Mutating an antibody Fv against a bacterial DUF1330 protein

The target was a bacterial DUF1330 domain-containing protein, possibly a single domain of it. The site spanned two helical stretches and their adjoining loops, with a mix of hydrophobic and charged side chains.

Target sequence: MQTSYLNPTDESAKKLFSKRISGEVIMLNLLRFKEIADYSQYSDIAPITPITGKEAYQLYIDQTLPFLEKSGGEIMLLGKSEHFFIGPMEEKWDLVMIIKQKSLDSFLSFASDPKYQVVIGHREAAIDDSRLLPIEAISSLL

Starting Fv: VH: QVQLVQSGAEVKKPGASVKVSCKASGYTFTVGLVNWVRQAPGQGLEWMGEIIFALGSIYYDEKFQGRVTMTRDTSISTAYMELSRLRSDDTAVYYCAREYDDEDEPRTYWGQGTTVTVSS VL: DIQMTQSPSFLSASVGDRVTITCRASQSVDDYLAWYQQKPEKAPKRLIYKADNLASGVPSRFSGSGSGTEFTLTISSLQPEDFATYYCQQYDDLTFTFGQGTKLEIK

Predicted starting complex, target first:
Amino acid sequence: MQTSYLNPTDESAKKLFSKRISGEVIMLNLLRFKEIADYSQYSDIAPITPITGKEAYQLYIDQTLPFLEKSGGEIMLLGKSEHFFIGPMEEKWDLVMIIKQKSLDSFLSFASDPKYQVVIGHREAAIDDSRLLPIEAISSLL
Amino acid sequence: QVQLVQSGAEVKKPGASVKVSCKASGYTFTVGLVNWVRQAPGQGLEWMGEIIFALGSIYYDEKFQGRVTMTRDTSISTAYMELSRLRSDDTAVYYCAREYDDEDEPRTYWGQGTTVTVSS
Amino acid sequence: DIQMTQSPSFLSASVGDRVTITCRASQSVDDYLAWYQQKPEKAPKRLIYKADNLASGVPSRFSGSGSGTEFTLTISSLQPEDFATYYCQQYDDLTFTFGQGTKLEIK
Repeated sequence: MQTSYLNPTDESAKKLFSKRISGEVIMLNLLRFKEIADYSQYSDIAPITPITGKEAYQLYIDQTLPFLEKSGGEIMLLGKSEHFFIGPMEEKWDLVMIIKQKSLDSFLSFASDPKYQVVIGHREAAIDDSRLLPIEAISSLL
Repeated sequence: QVQLVQSGAEVKKPGASVKVSCKASGYTFTVGLVNWVRQAPGQGLEWMGEIIFALGSIYYDEKFQGRVTMTRDTSISTAYMELSRLRSDDTAVYYCAREYDDEDEPRTYWGQGTTVTVSS
Repeated sequence: DIQMTQSPSFLSASVGDRVTITCRASQSVDDYLAWYQQKPEKAPKRLIYKADNLASGVPSRFSGSGSGTEFTLTISSLQPEDFATYYCQQYDDLTFTFGQGTKLEIK
């Protein structure tokens, strides 16, 4: 039995934003697409014919780029993936995205922009499961 | 220069409610964090809860759960804290503290405090 | 809740002294520890964030150190304006907590 993780919780948001991190933040995204995008909650933006989750996510990327650039964000990596080499064999991730943001507040400005919220329906229609891991670059482990 | 202006002092009877406001002046906040902290006469600082301004996500200290409500209005850069079913031991100065990322350093700004006196 | 215990609760010192205040957490808070200064009838002022980072506008005679469960605030050469109450605060947990405070008075 697997639980899907599509959105942050109040607890995860508090853990991230309350740490008073300043400076650039790197966001590691792992994404798994639905076979067929589910627009049942977003019928007003649904395509005329059914599309795949991957195709729906491409719509999301295309429409999201202006907002990402406005917030000063940058796609560092867009990568196709499948199964882990070291990890659970049943766990598969279709896309890896690494996004750089100028700050956590820049990320919040991007994520909470009312105009961005109009296009988020494509993302929600597209994904079966996701992980978003904030990363701070370091020069050495110790 | 950022200033946080809180609503004025209040005198309340036990069982009433109080709502304290905290407004940014000279700067528009749409992101960042707001913490509410109180200090009873002669006592230390006591954290009450936090709201993530852009998201409205909230986390309260357990001792206030069920009595406290924290909200915000992003259009006027204002945070609110409401405490219900007041008791005499809720007599304190209530502070808001806003945290904002200035890309170099996290910044913390405190309001001037709002004195709430609960007496019969 | 993570309990924060400051030591000492009261400290008497002279101008020019080196002063050290300690803060102990009941469990690790990594380096998510802040120090505040509060003068009578004033809002607190943040001195240190993330254990050892000096906030802008704070004199360099203030410094912080520590990680995990043990933290210190040091004033290298005490000035007349430094007589105040000092609080540590952890912000690692979902519930933030302050230490009970250390009142620093002139000797």

HC and LC mark the binder's heavy and light chains, each numbered sequentially. All structures and binding effects described here were predicted by computation, not measured.

1. HC L33V/I58K/D101F/P106V was predicted to strengthen binding greatly over the starting design. In CDR-H3, HC D101 had lain against target S22 and D105. The phenylalanine reached target F17, R20 and L104, kept backbone hydrogen bonding to D105 and extended it to S103. HC V106 added target S22 to its R20 contact, HC V33 stayed on target F17, and HC K58 remained peripheral. Covering hydrophobic surface with a ring plausibly outweighed the polar contacts lost elsewhere, though no mutation was tested alone. All four were carried forward.

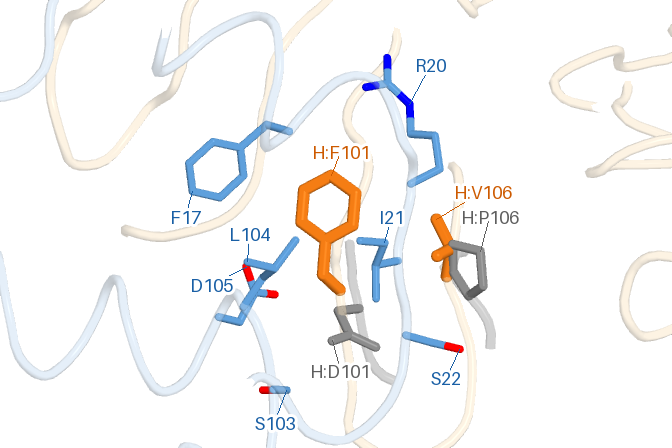
HC D101F/P106V with target F17, R20, L104 and D105, showing old side chains in gray, new ones in orange and target residues in blue. Here and below, any dashes link polar atoms that lie close in one sampled model; the text goes by what most predictions agree on, which may be fewer bonds.

2. HC D102Y/V106Y with LC F96Q was predicted to be very harmful relative to the best design so far. HC D102 had paired backbones with target G23, HC V106 had rested on target R20 and S22, and LC F96 had met target K14, S18 and R20. The mutant could not be placed reliably, so crowding by the tyrosines was only a guess.

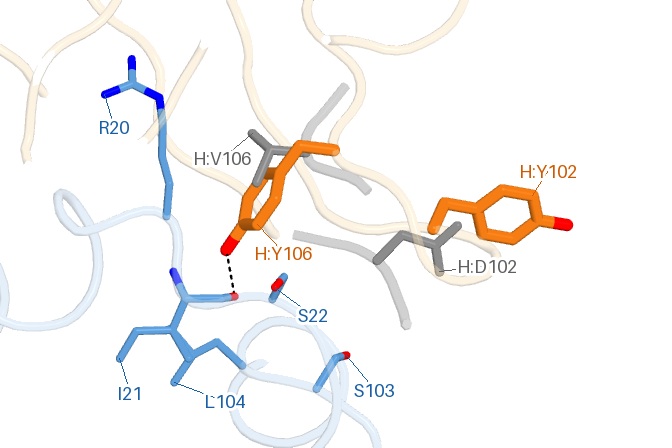
HC D102Y/V106Y near target R20, I21, S22 and S103.

3. HC V31T/D102G/E105P with LC D52S was predicted to weaken binding. HC T31 stayed on target D105 and L108, and LC position 52 made no lasting contact. HC positions 102 and 103, however, lost their backbone hydrogen bonds to target G23, and HC E103 left target K102. Introducing glycine and proline together may have reshaped CDR-H3.

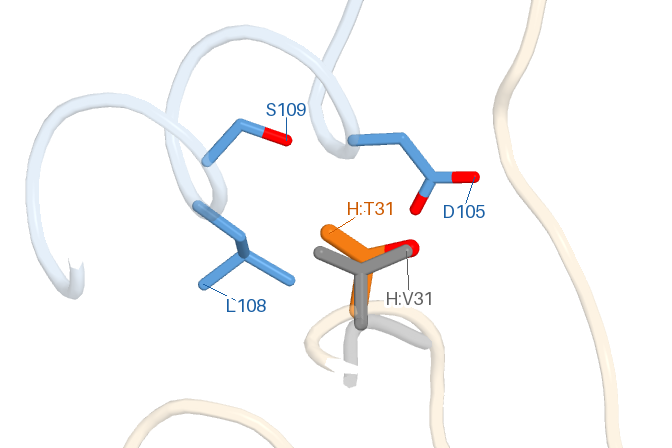
HC V31T beside target D105, L108 and S109.

4. HC V31L/A54S was predicted to be harmless, with no clear gain. The leucine added target S109 to the valine's contacts, while the serine largely gave up the alanine's packing against target L108. These positions seemed to tolerate modest changes, unless the effects cancelled. Neither mutation was kept.

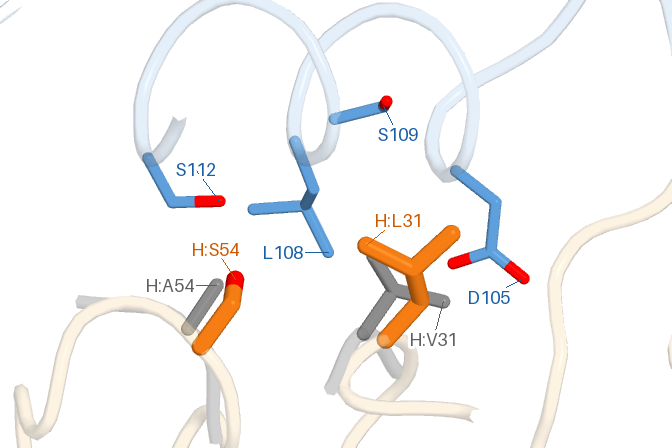
HC V31L/A54S with target D105, L108, S109 and S112.

5. HC D104R with LC Y32F/F96V left predicted binding about the same. HC position 104 only grazed target S22 with either charge, and LC F32 lay on target K19 as the tyrosine had. LC V96 lost nearly all the ring's contact with target K14, S18 and R20, suggesting that an aromatic residue was dispensable there. The best design so far was retained.

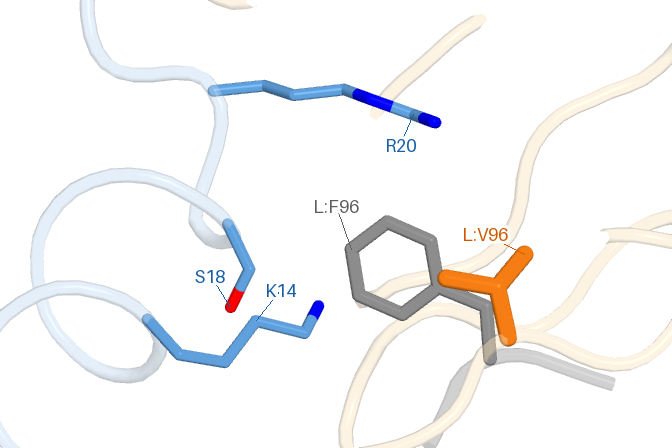
LC F96V with target K14, S18 and R20.

6. Weaker binding was predicted for HC V33A/F101Y/V106P with LC F96D. HC A33 no longer reached target F17, and HC P106 let go of target S22. New polar contacts did form: HC Y101 hydrogen-bonded to the backbone of target F17, and LC D96 made salt bridges to target K14 and R20. They may not have repaid the lost packing and the cost of stripping water from polar groups.

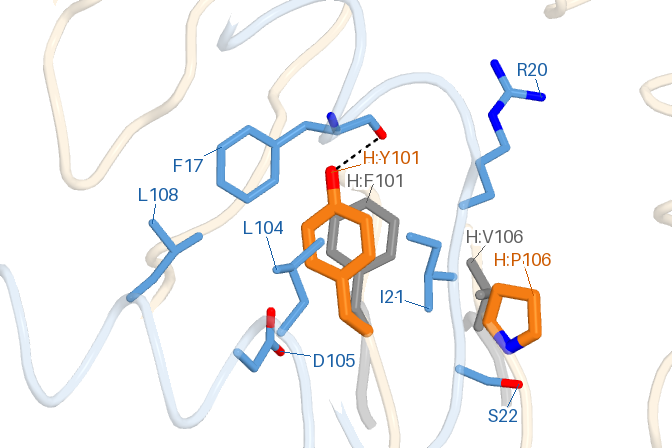
HC F101Y/V106P among target F17, R20, S22, L104 and D105.

7. HC S57I/Y100D was predicted to be harmful. The isoleucine kept contact with target D10 and added A13. HC Y100 had only brushed target D105, but its replacement set a negative charge beside that aspartate. Repulsion was a plausible cause, although HC V33 also lost target F17 and LC F96 lost target K14.

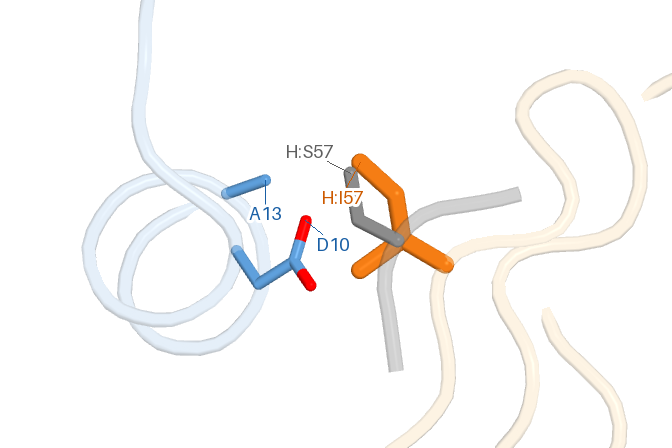
HC S57I beside target D10 and A13.

8. HC F101W with LC L94Y was predicted to weaken binding sharply. HC F101 had sat among target F17, R20, L104 and D105, and LC L94 along target E11, K14 and K15. No dependable model of the complex emerged. Either larger side chain might have overfilled its space.

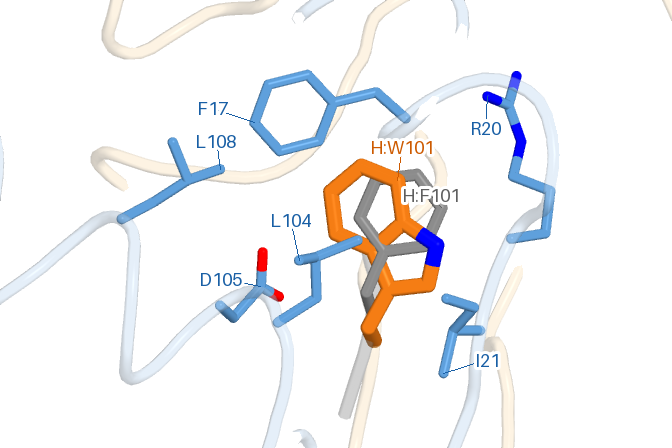
HC F101W with target F17, R20, L104 and L108.

9. For HC V33D/V106E, the prediction was a large loss of binding. HC D33 came off target F17, and HC E106 lost the valine's contacts with target R20 and S22 without forming a salt bridge to the arginine. HC F101 also parted from target F17. Carboxylates appeared to be poor substitutes for nonpolar packing at one or both positions.

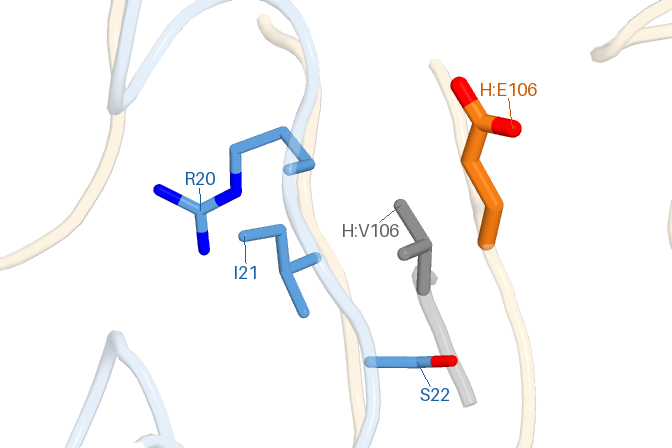
HC V106E near target R20, I21 and S22.

10. HC I52Y with LC Y32W/F96Q was predicted to be strongly harmful. HC I52 had fitted against target A13, F17 and L108, LC Y32 against target K19, and LC F96 against target K14, S18 and R20. Tyrosine may have been too bulky for the isoleucine's hydrophobic patch, but the mutant's placement was too uncertain to tell. LC F96Q was shared with mutant 2 and was also suspect.

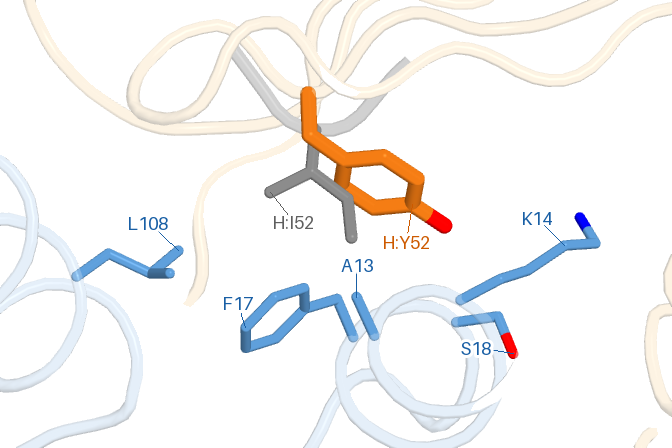
HC I52Y with target A13, F17 and L108.

11. HC G32R/E50Y/F101Y with LC Y32D was predicted to weaken binding severely. HC E50 had formed salt bridges with target K14 and R20, which a tyrosine could not do. HC G32 had lain close enough to target D105 for a backbone hydrogen bond, perhaps leaving little room for arginine. Without a trustworthy structure, the cause stayed unresolved.

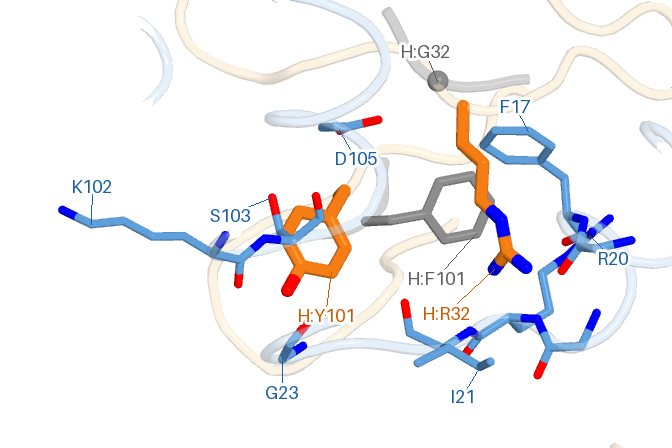
HC G32R/F101Y, laid onto the earlier design's pose, with target F17, R20 and D105.

12. Much weaker binding was predicted for HC I52W/S57H/E103Q with LC Y91D. The replaced residues had touched the target's hydrophobic patch, D10, K102 and R20, respectively, and the new contacts could not be modelled with confidence. As in mutant 10, a large ring at HC position 52 was a possible cause that was never isolated.

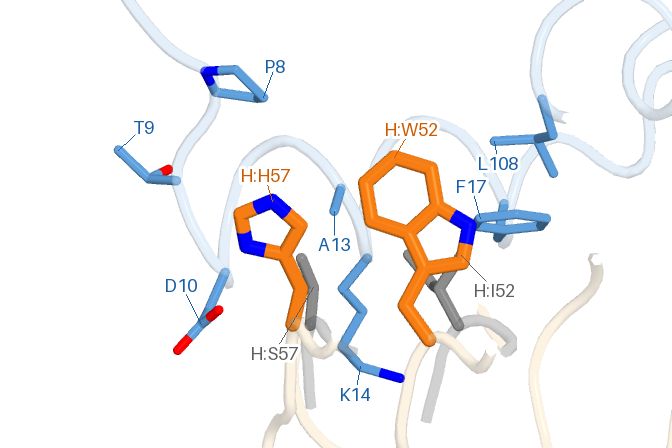
HC I52W/S57H with target D10, A13, F17 and L108.

13. HC D102G/D104E with LC A55S was predicted to be helpful. Unlike in mutant 3, HC G102 kept the backbone hydrogen bond to target G23, so glycine itself was compatible with that pairing. HC E104 still only skimmed target S22, and LC position 55 stayed off the target. HC E50 regained a hydrogen bond to target S18, but the mutated residues' own contacts did not explain the gain. This became the best design so far.

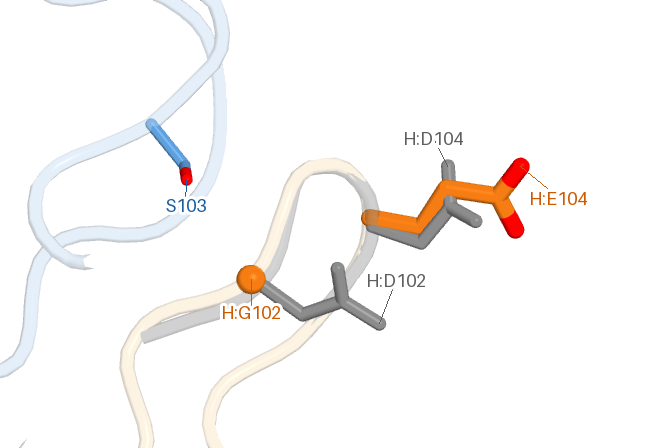
HC D102G/D104E near target S103.

14. HC T30N/T108E was predicted to strengthen binding. HC position 30 lost a faint contact with target S112, while HC E108 came just within reach of target R20, which the threonine had not contacted. Charge attraction may have helped, though no salt bridge appeared and the contacts explained little. Both mutations were carried forward.

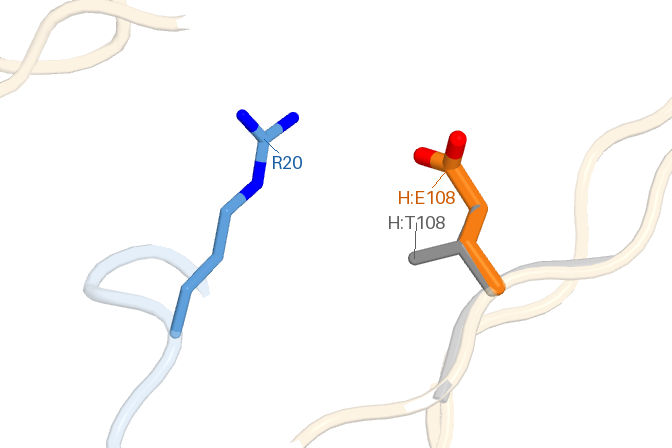
HC T108E with target R20.

15. HC S57A/Y59T was predicted to be harmful. HC A57 still touched target D10 but lacked the hydroxyl that had hydrogen-bonded to it, and HC T59 kept target K14 but lost E11. These losses apparently outweighed a salt bridge gained between HC E50 and target K14.

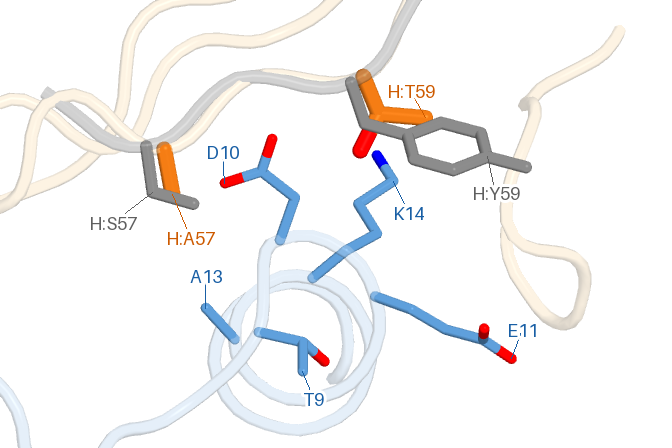
HC S57A/Y59T with target D10, E11 and K14.

Mutant 14 was the best overall and was predicted to bind far more strongly than the starting design, with a confidently modelled interface. It carried HC T30N/L33V/I58K/D101F/D102G/D104E/P106V/T108E and LC A55S.

Final Fv: VH: QVQLVQSGAEVKKPGASVKVSCKASGYTFNVGVVNWVRQAPGQGLEWMGEIIFALGSKYYDEKFQGRVTMTRDTSISTAYMELSRLRSDDTAVYYCAREYFGEEEVREYWGQGTTVTVSS VL: DIQMTQSPSFLSASVGDRVTITCRASQSVDDYLAWYQQKPEKAPKRLIYKADNLSSGVPSRFSGSGSGTEFTLTISSLQPEDFATYYCQQYDDLTFTFGQGTKLEIK

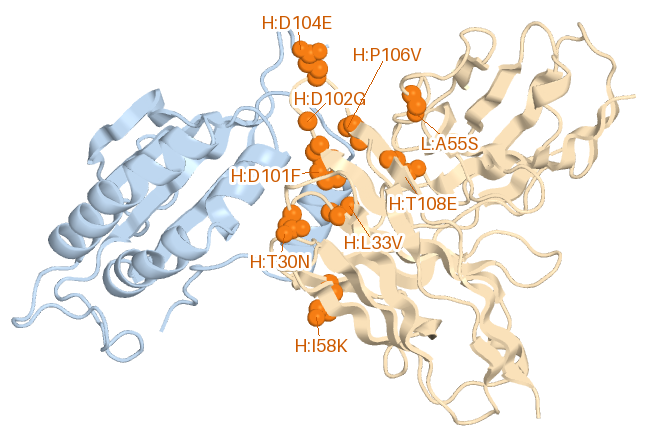
The whole final complex, with the target in pale blue, the binder in pale orange and side chains that differ from the start as orange spheres.

The predictions favored a binder that covered target F17, L104 and L108 with well-fitted hydrophobic side chains, namely phenylalanine at HC 101 and isoleucine at HC 52. They also favored valine at HC 106 along target R20 to S22, leucine at LC 94 against target K14 and K15, and a CDR-H3 backbone paired with target G23. Polar groups completed the interface: HC E99 and LC D92 formed salt bridges with target R20 and K19, HC E50 and S57 hydrogen-bonded to target S18 and D10, and HC Y59 lay across target E11 and K14. Because mutations always came in groups, the changes to avoid were inferences: larger rings at HC 52, HC 101 or LC 94, acids at HC 33, 100 or 106, polar residues at LC 96, and shorter side chains at HC 57 and 59 together.